# A nanobody against a HIT domain-containing protein

The target is a HIT domain-containing protein from the Microgenomates group. Its site combines a short strand, the neighbouring loops and nearby helices.

Target sequence: MVKDCIFCQEIEDIKHNKIDPFFVTELKTGYVSLGHNQYYRGYCLFISKIHASELHKLDSEFKKQFLIEMALVGEVIHTSFQPKKINIELLGNSHPHLHWHIIPRYKHDILPKIPVWNNSEFLKNKKRPSESQLNSLKKVLLYGFDTILKG

Starting nanobody: QVQLQESGGGLVQAGDSLRLSCAASGRTDIILTMGWFRQAPGKEREFVAASLVLPRYADSVKGRFTISRNNAKNTVYLQMNSLKPEDTAVYYCVALKYTIRSGGIRESEVDYWGQGTQVTVSS

This is the structural model for those sequences.
């Protein structure tokens, strides 16, 4: 029986080639998607292909590759958007399926020294991108992957 | 308003290699995915390869064909090694306005087609 896991549902949608305007690319251990709130421009999720609640529950080889690919996504975002800092967070209290939040932080951000989840503007004033903005973000990210992996 | 120009086709012998190129021009800003289809005589068009972060290949070409790209030139390449007579086909460059998620490109998902280039592999 399918658990009420939004990420397992997203993975099923990916497998059935349903159009998802936030989907960026597949990697070996997970999927890269743009966050629905682009308050921090270039915010991505890296979602594990394996439904597991904790890193230590993953097979050793998968876990190693998952961590390497998470770091790769961080590097691609840095190259693509030139942030001051990348925040990489593994949380999952609401949705335990392993997923990384990879969030670029910019020099001009409001409250640049607090966690993003304590910034009320991020939480209250969600910035859902248009289709054109999404395509631009995806183009930049895909170019970044090409540069780092094939350069 | 996207134009796709293939090159590099020709006649070769079994076991030889060829490299196809496809340059995109026009509204290249809207293209997210490029790839290749082929159509052998008397057969339907079939997917060959897609230029994704994890490249995708038809089973019949895995290990022999390699897709690559140069984003600065809006160009995709298909390196075809260990060619077989069964690889004889017209090869079409394709482009899509979105990324594909898994599997190959379906013909119905293609937004732009090239004119095709003939590859003939003699035994």
């Amino acid at each position: 029986m399918v658990k009420d896991c939004i990420f397992c549902q997203e993975i099923e949608d990916i497998k059935h080639n349903k159009i998802d305007p936030f989907f960026v690319t597949e990697l070996k251990t997970g999927y890269v998607s743009l966050g629905h709130n682009q308050y921090y421009r270039g915010y991505c999720l890296f979602i594990s292909k394996i439904h597991a609640s904790e890193l230590h529950k993953l097979d050793s080889e998968f876990k190693k590759q998952f961590l390497i690919e998470m770091a790769l996504v961080g590097e691609v975002i840095h190259t693509s958007f030139q942030p001051k800092k990348i925040n990489i967070e593994l949380l999952g209290n609401s949705h335990p399926h392993l997923h990384w939040h990879i969030i670029p932080r910019y020099k001009h951000d409001i409250l640049p020294k607090i966690p993003v989840w304590n910034n009320s503007e991020f939480l209250k004033n969600k910035k859902r991108p248009s289709e054109s903005q999404l395509n631009s973000l995806k183009k930049v990210l895909l170019y970044g992957f090409d540069t780092i992996l094939k350069g | 308003q996207v134009q796709l120009q293939e090159s590099g086709g020709g006649l070769v012998q079994a076991g030889d290699s060829l490299r196809l190129s496809c340059a995109a021009s026009g509204r290249t800003d809207i293209i997210l995915t490029m790839g290749w289809f082929r159509q052998a005589p008397g057969k339907e068009r079939e997917f060959v390869a897609a230029s994704l972060v994890l490249p995708r290949y038809a089973d019949s070409v895995k290990g022999r064909f390699t897709i690559s790209r140069n984003n600065a030139k809006n160009t995709v390449y298909l390196q075809m090694n260990s060619l077989k007579p069964e690889d004889t086909a017209v090869y079409y460059c394709v482009a899509l306005k979105y990324t594909i998620r898994s599997g190959g490109i379906r013909e119905s998902e293609v937004d732009y087609w090239g004119q095709g280039t003939q590859v003939t592999v003699s035994s």

Numbering is sequential along each chain, not by an antibody scheme. All structures and binding outcomes here are computed, not measured.

Initially, the binder's CDR1 meets the target's helical Lys139, while its framework Arg69 and Asn71 engage Asp146 and Tyr143. CDR2 covers the target's Thr25 to Lys28, and CDR3 reaches the stretch from Ile14 to Phe23.

Each candidate is compared with the parent sequence, the best design so far. Swapped residues always belong to the binder, and their contact partners to the target.

## L32E and V53L

The short version for L32E with V53L: likely much worse binding. In the parent, CDR1's Leu32 rests against Lys139, and CDR2's Val53 against Thr25, Leu27 and Phe145. The candidate has no reliable pose. Glutamate could pair with lysine but sacrifices a nonpolar surface, while leucine may crowd the space that valine fills.

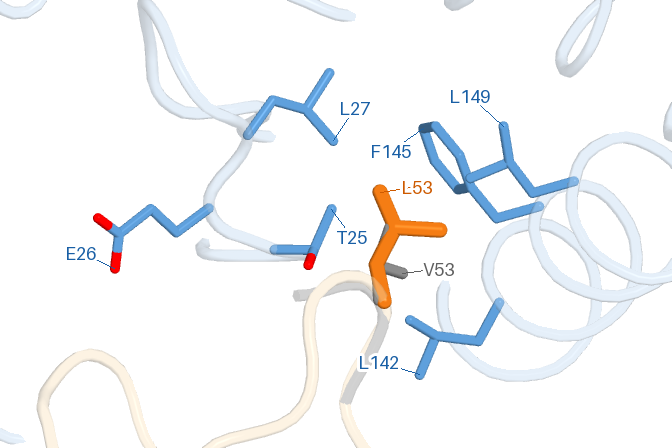
V53L overlaid on the parent pose near Thr25, Leu27 and Phe145, with the old side chain gray, the new orange and target residues blue. The close-ups each come from a single predicted structure, whose polar contacts are dashed; the text counts only contacts that most of the models share.

## R101L and G104N

With R101L and G104N installed, the binder is predicted to be far inferior. CDR3's Arg101 lies against Ile14, Lys18, Asp20 and Phe23 and hydrogen-bonds to the Lys18 backbone, while Gly104 grazes Asn17. No dependable pose emerges. Leucine has no side-chain hydrogen-bond donor, and replacing glycine may restrict the loop.

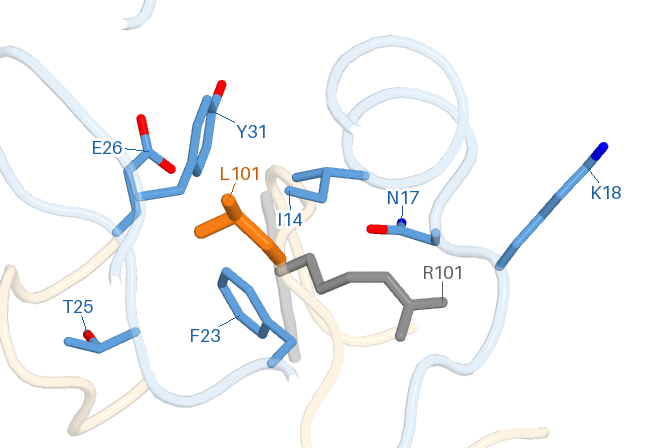
R101L overlaid on the parent pose near Ile14, Lys18 and Phe23.

## V53I and I100W

With V53I and I100W in place, predicted binding falls sharply. Isoleucine adds just one carbon beside Thr25, Leu27 and Phe145, whereas tryptophan greatly enlarges a CDR3 residue that only brushes Phe23. Either could cause crowding, but the pose is too uncertain to tell.

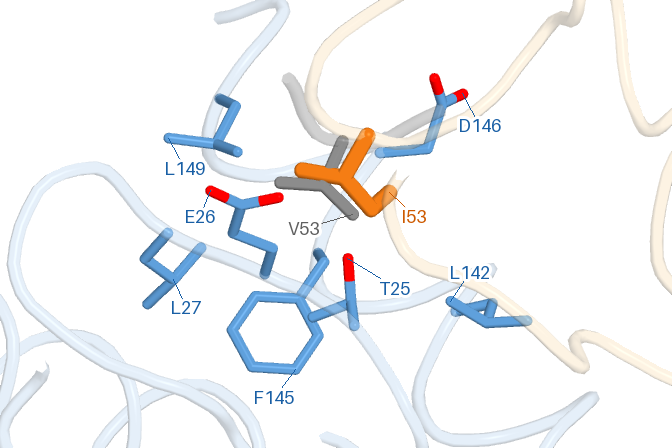
V53I beside Thr25, Leu27 and Phe145.

## D29N and I31M

The binder with D29N and I31M is a much weaker predicted hit than the parent sequence. In CDR1, Asp29 lies at the edge of Lys139, and Ile31 bonds to that lysine through its backbone. The candidate finds no convincing pose. Losing a negative charge near lysine, or altering the loop's shape, may be responsible.

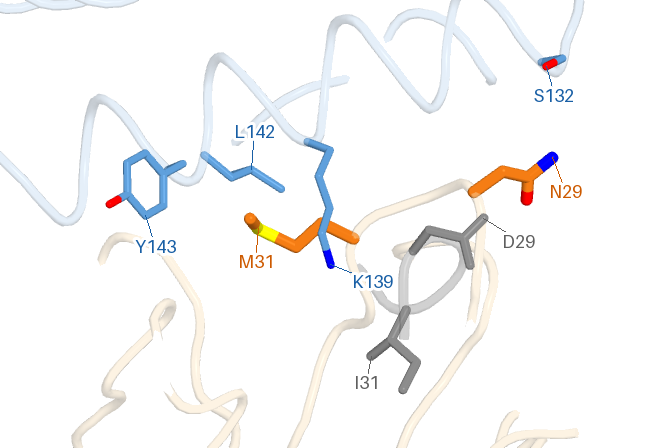
D29N and I31M overlaid on the parent pose near Lys139 and Tyr143.

## I31L and S102T

Versus the parent sequence, I31L with S102T is expected to bind far worse. Leu31 preserves the backbone bond to Lys139. In CDR3, however, Thr102 loses serine's backbone bond to Asn17 and only skims Ile14, Lys15, Glu26 and Tyr31. Threonine's extra methyl may shift the loop, though the swaps are not tested separately.

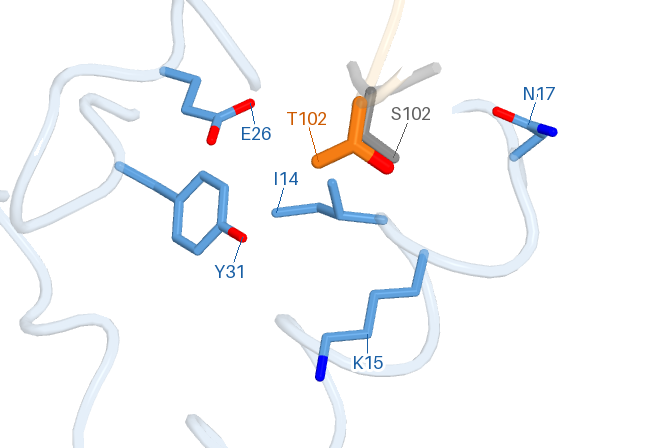
S102T among Ile14, Lys15, Asn17 and Glu26.

## R101H and R106S

With R101H and R106S in place, the binder appears in the model to outbind the parent sequence. His101 keeps Ile14 but trades arginine's other partners for Lys15, packing against it and bonding to its backbone. Its own backbone bonds to Asn17. Ser106 makes no lasting contact, where arginine grazed His16 and Asn17.

Nearby, the binder's Tyr98 gains Lys18, Ile100 gains Asn17 and the Ser102 backbone bonds to Glu26, although Leu54 loses Glu26. CDR3 seems to resettle, and shedding positive charge may suit this lysine-bearing surface. Both swaps enter the parent sequence.

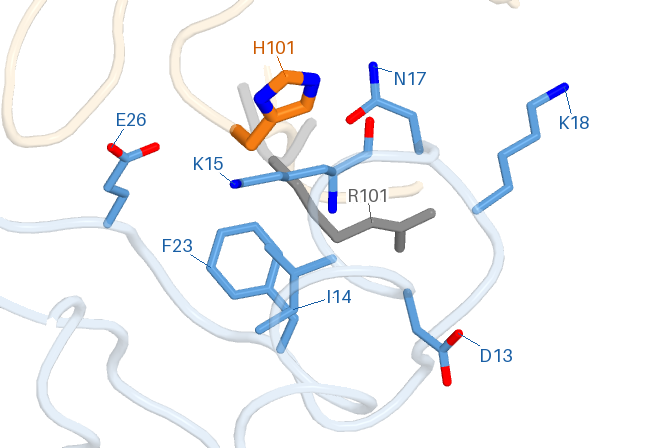
R101H near Ile14, Lys15, Asn17 and Lys18.

## L54F and Y98R

The short version for L54F with Y98R: likely better binding. In CDR2, Phe54 retains Leu27 and Lys28 and also reaches Leu149, so the larger ring plausibly bridges nonpolar surfaces on loop and helix. In CDR3, Arg98 lies against Ile19, whereas tyrosine lay against Lys18. The binder's Gly104 loses a backbone bond to Asn17. Both swaps are carried forward, with the credit undivided.

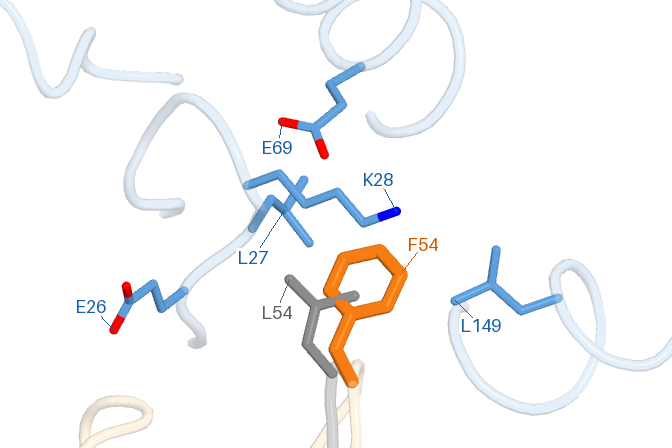
L54F beside Leu27, Lys28 and Leu149.

## T99V and H101R

With T99V and H101R installed, the binder is predicted to be inferior. CDR3's Thr99 hydrogen-bonds to the backbones of Phe23 and Val24. Valine, similar in shape but lacking the hydroxyl, keeps the packing and loses both bonds. Arg101 gains a salt bridge with Glu26 but gives up histidine's bonds to Lys15 and Asn17. The lost hydrogen bonds apparently outweigh the new charge pair.

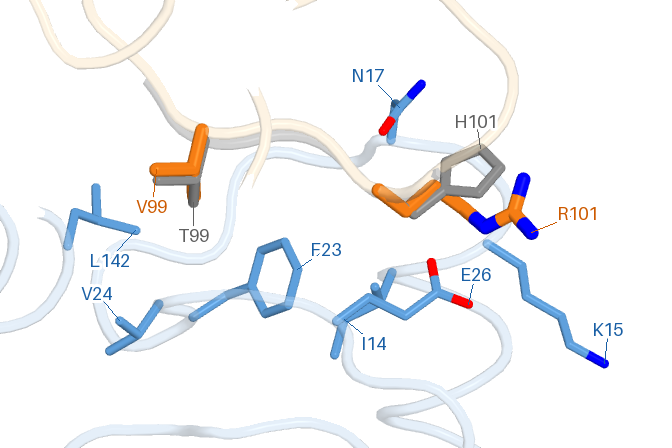
T99V and H101R near Lys15, Phe23, Val24 and Glu26.

## I100V and H101R

With I100V and H101R in place, predicted binding falls. The shorter Val100 loses isoleucine's packing against Asn17 and merely grazes Phe23. Arg101 contacts Ile14, Lys15 and Asn17 and hydrogen-bonds to the last, but lacks histidine's bond to the Lys15 backbone. Either loss could matter.

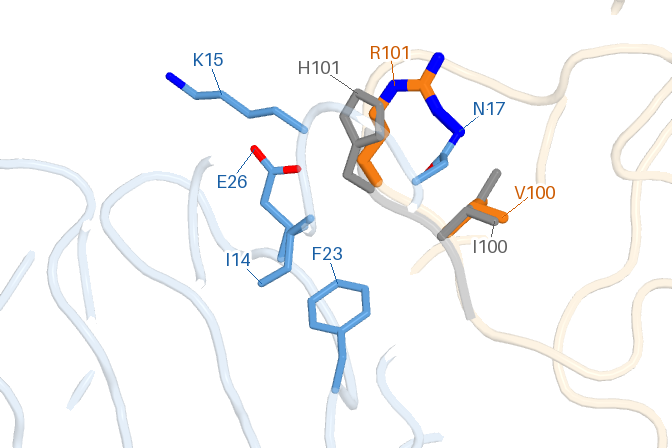
I100V and H101R near Ile14, Lys15, Asn17 and Phe23.

## F54L and I100Y

The binder with F54L and I100Y is a weaker predicted hit than the parent sequence. Leu54 regains Glu26 but no longer reaches Leu149. Tyr100 adds a hydrogen bond to Asn17, and His101 picks up Phe23. Yet the binder's Thr99, Ser102 and Glu109 lose bonds to Val24, Glu26 and Asn17, respectively. One new bond seems to be poor compensation for a disturbed network.

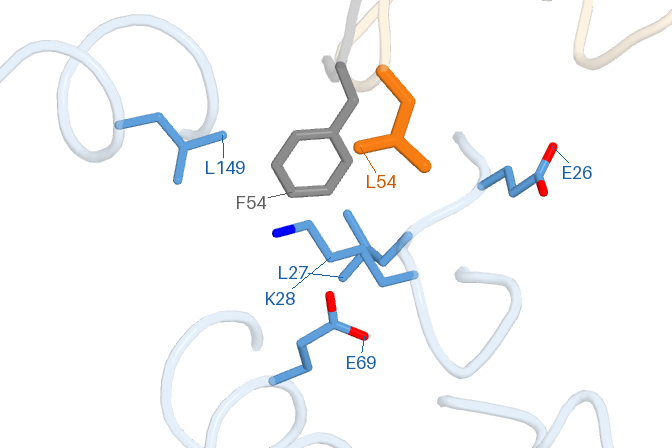
F54L beside Glu26, Leu27, Lys28 and Leu149.

## R56W and H101R

Versus the parent sequence, R56W with H101R is expected to bind better. CDR2's Arg56, which began in a salt bridge with Glu26, has no steady partner by now, and neither does tryptophan. Arg101 exchanges histidine's bonds for glancing contacts with Ile14, Lys15, Asn17, Phe23 and Glu26. Ser102 gains packing against Glu26, while Thr99 loses its Val24 bond and Glu109 its packing against Asn17.

These contacts do not explain the gain. Since H101R also appears in two poorer candidates, Trp56 may help indirectly, but it is never tested alone. Both swaps join the parent sequence.

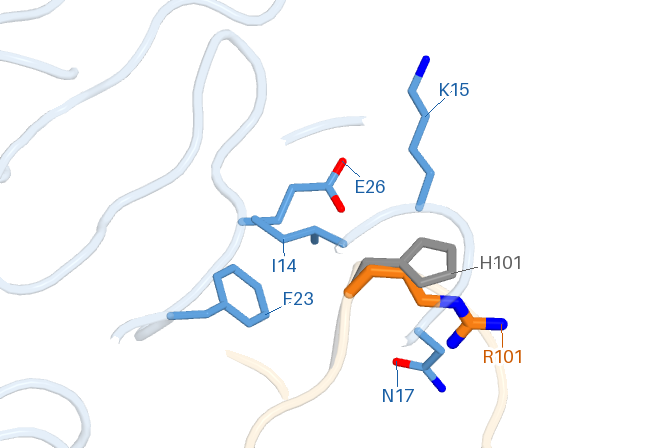
H101R among Ile14, Lys15, Asn17, Phe23 and Glu26.

## V53F and R98E

With V53F and R98E in place, the binder appears in the model to fall far short of the parent sequence. Val53 fits against Thr25 and Phe145, while Arg98 lies on Ile19 and now bonds to the Asn17 backbone. No trustworthy pose results. The ring may be too bulky, and glutamate cannot donate a hydrogen bond as arginine does.

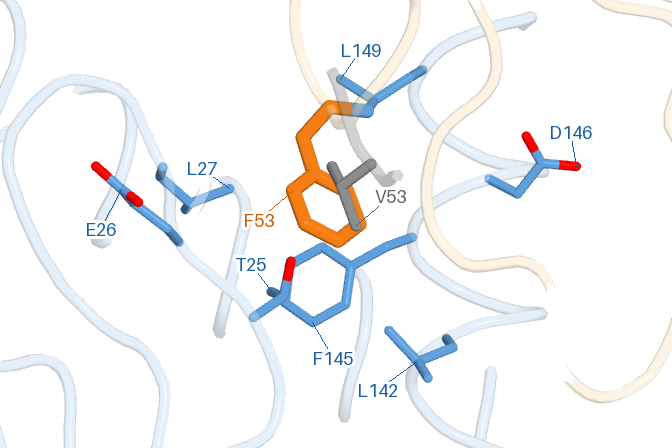
V53F beside Thr25, Leu27 and Phe145.

## L32I and T99I

The short version for L32I with T99I: likely much worse binding. The parent's Leu32 lies along Lys138 and Lys139, and its Thr99 still bonds to the Phe23 backbone. The candidate's placement is uncertain. Isoleucine moves the side-chain branch at position 32 and removes the hydroxyl at 99, potentially unsettling both loops.

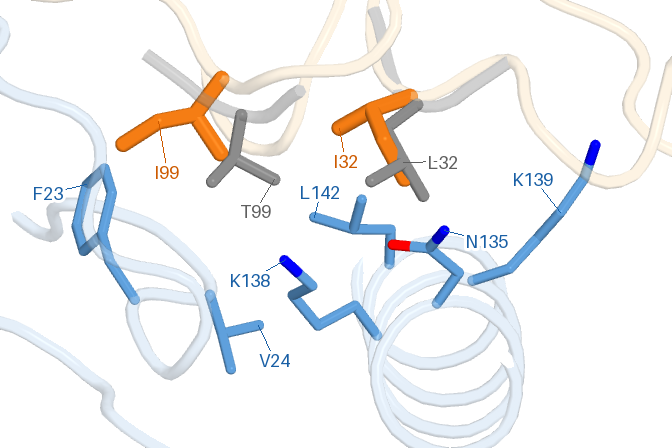
L32I and T99I overlaid on the parent pose near Phe23, Val24, Lys138 and Lys139.

## T99F and R101Q

With T99F and R101Q installed, the binder is predicted to be far inferior, and no clear pose forms. Phenylalanine puts a large ring where a small hydroxyl meets the Phe23 backbone. Because Arg101 makes only light contacts, position 99 is the likelier cause, though that remains an inference.

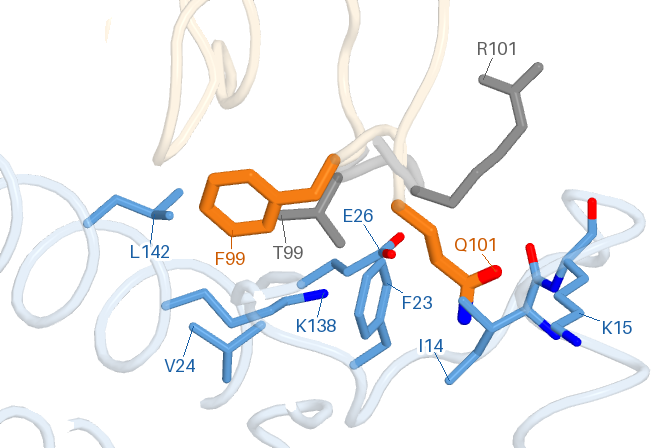
T99F and R101Q overlaid on the parent pose near Ile14, Phe23 and Val24.

## L32Y and R101G

With L32Y and R101G in place, predicted binding drops steeply. Tyr32 keeps Lys139 and trades Lys138 for packing and a hydrogen bond at Asn135. Gly101, like arginine, makes only faint contacts, and Glu109 regains packing against Asn17.

However, the binder's Thr28 loses its backbone bond to Lys139, and Arg69 and Asn71 lose their packing against Asp146 and Tyr143. Tyrosine may pry the binder away from the helix, while glycine may loosen CDR3.

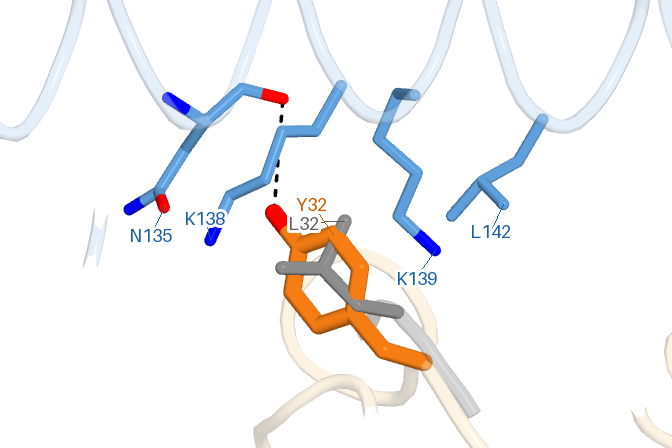
L32Y beside Asn135, Lys138 and Lys139.

## F54D and T99Y

The binder with F54D and T99Y is a much weaker predicted hit than the parent sequence, and its pose is unresolved. Aspartate could attract Lys28, but it puts charge where a ring covers Leu27 and Leu149. Tyrosine has a hydroxyl, though probably too far out to reproduce threonine's bond to Phe23.

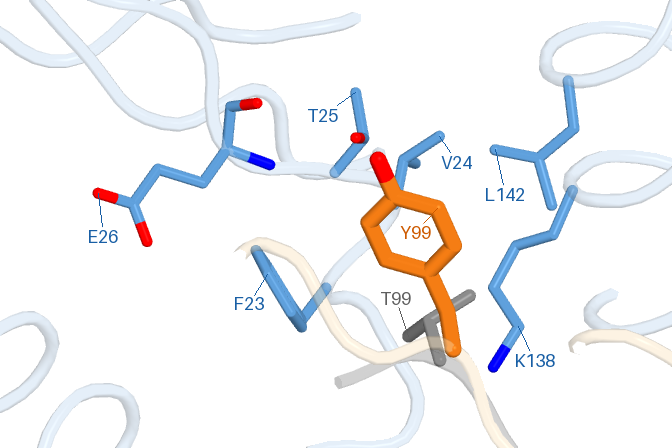
T99Y overlaid on the parent pose near Phe23, Val24 and Thr25.

## T99L and R101L

Versus the parent sequence, T99L with R101L is expected to bind far worse. Neither leucine side chain can hydrogen-bond, so the pair removes Thr99's link to the Phe23 backbone and a polar group near Asn17 and Glu26. No credible pose emerges, which suggests that nonpolar bulk cannot replace these features.

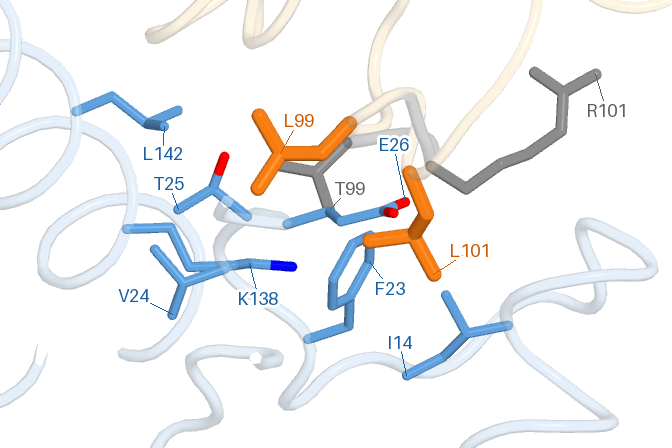
T99L and R101L overlaid on the parent pose near Ile14, Phe23, Val24 and Glu26.

## What the target asks of a binder

The best design is the candidate made with R56W and H101R. It differs from the start by L54F, R56W, Y98R and R106S, has a confidently modelled interface and is predicted to bind far better.

Final sequence: QVQLQESGGGLVQAGDSLRLSCAASGRTDIILTMGWFRQAPGKEREFVAASLVFPWYADSVKGRFTISRNNAKNTVYLQMNSLKPEDTAVYYCVALKRTIRSGGISESEVDYWGQGTQVTVSS

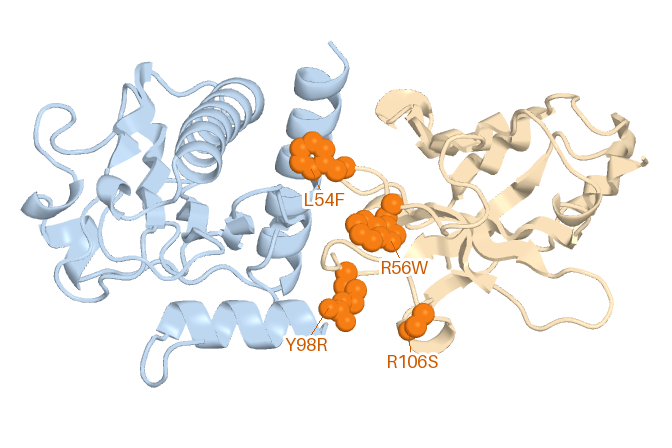
The final complex, with the target pale blue, the binder pale orange and side chains that differ from the start as orange spheres.

Because every candidate pairs two swaps, preferences at single positions remain inferences. Along the target's helix, the predictions favor the binder's Leu32 against Lys138 and Lys139, backbone bonds from Thr28 and Ile31 to Lys139, and framework Arg69 and Asn71 at Asp146 and Tyr143. In CDR2, they favor compact Val53 against Thr25 and Phe145, with aromatic Phe54 spanning Leu27, Lys28 and Leu149.

In CDR3, they favor well-placed hydrogen bonds: Arg98 and Glu109 to Asn17, and the small polar residues Thr99 and Ser102 to Phe23 and Glu26. Isoleucine is preferred at 100, while 101 accepts histidine or arginine depending on context. Trp56 and Ser106 accompany predicted gains without steady contacts of their own.

The predictions argue against enlarging Val53, replacing Leu32 or Thr99, placing acids at 54 or 98, and gaining one contact at the cost of the surrounding network.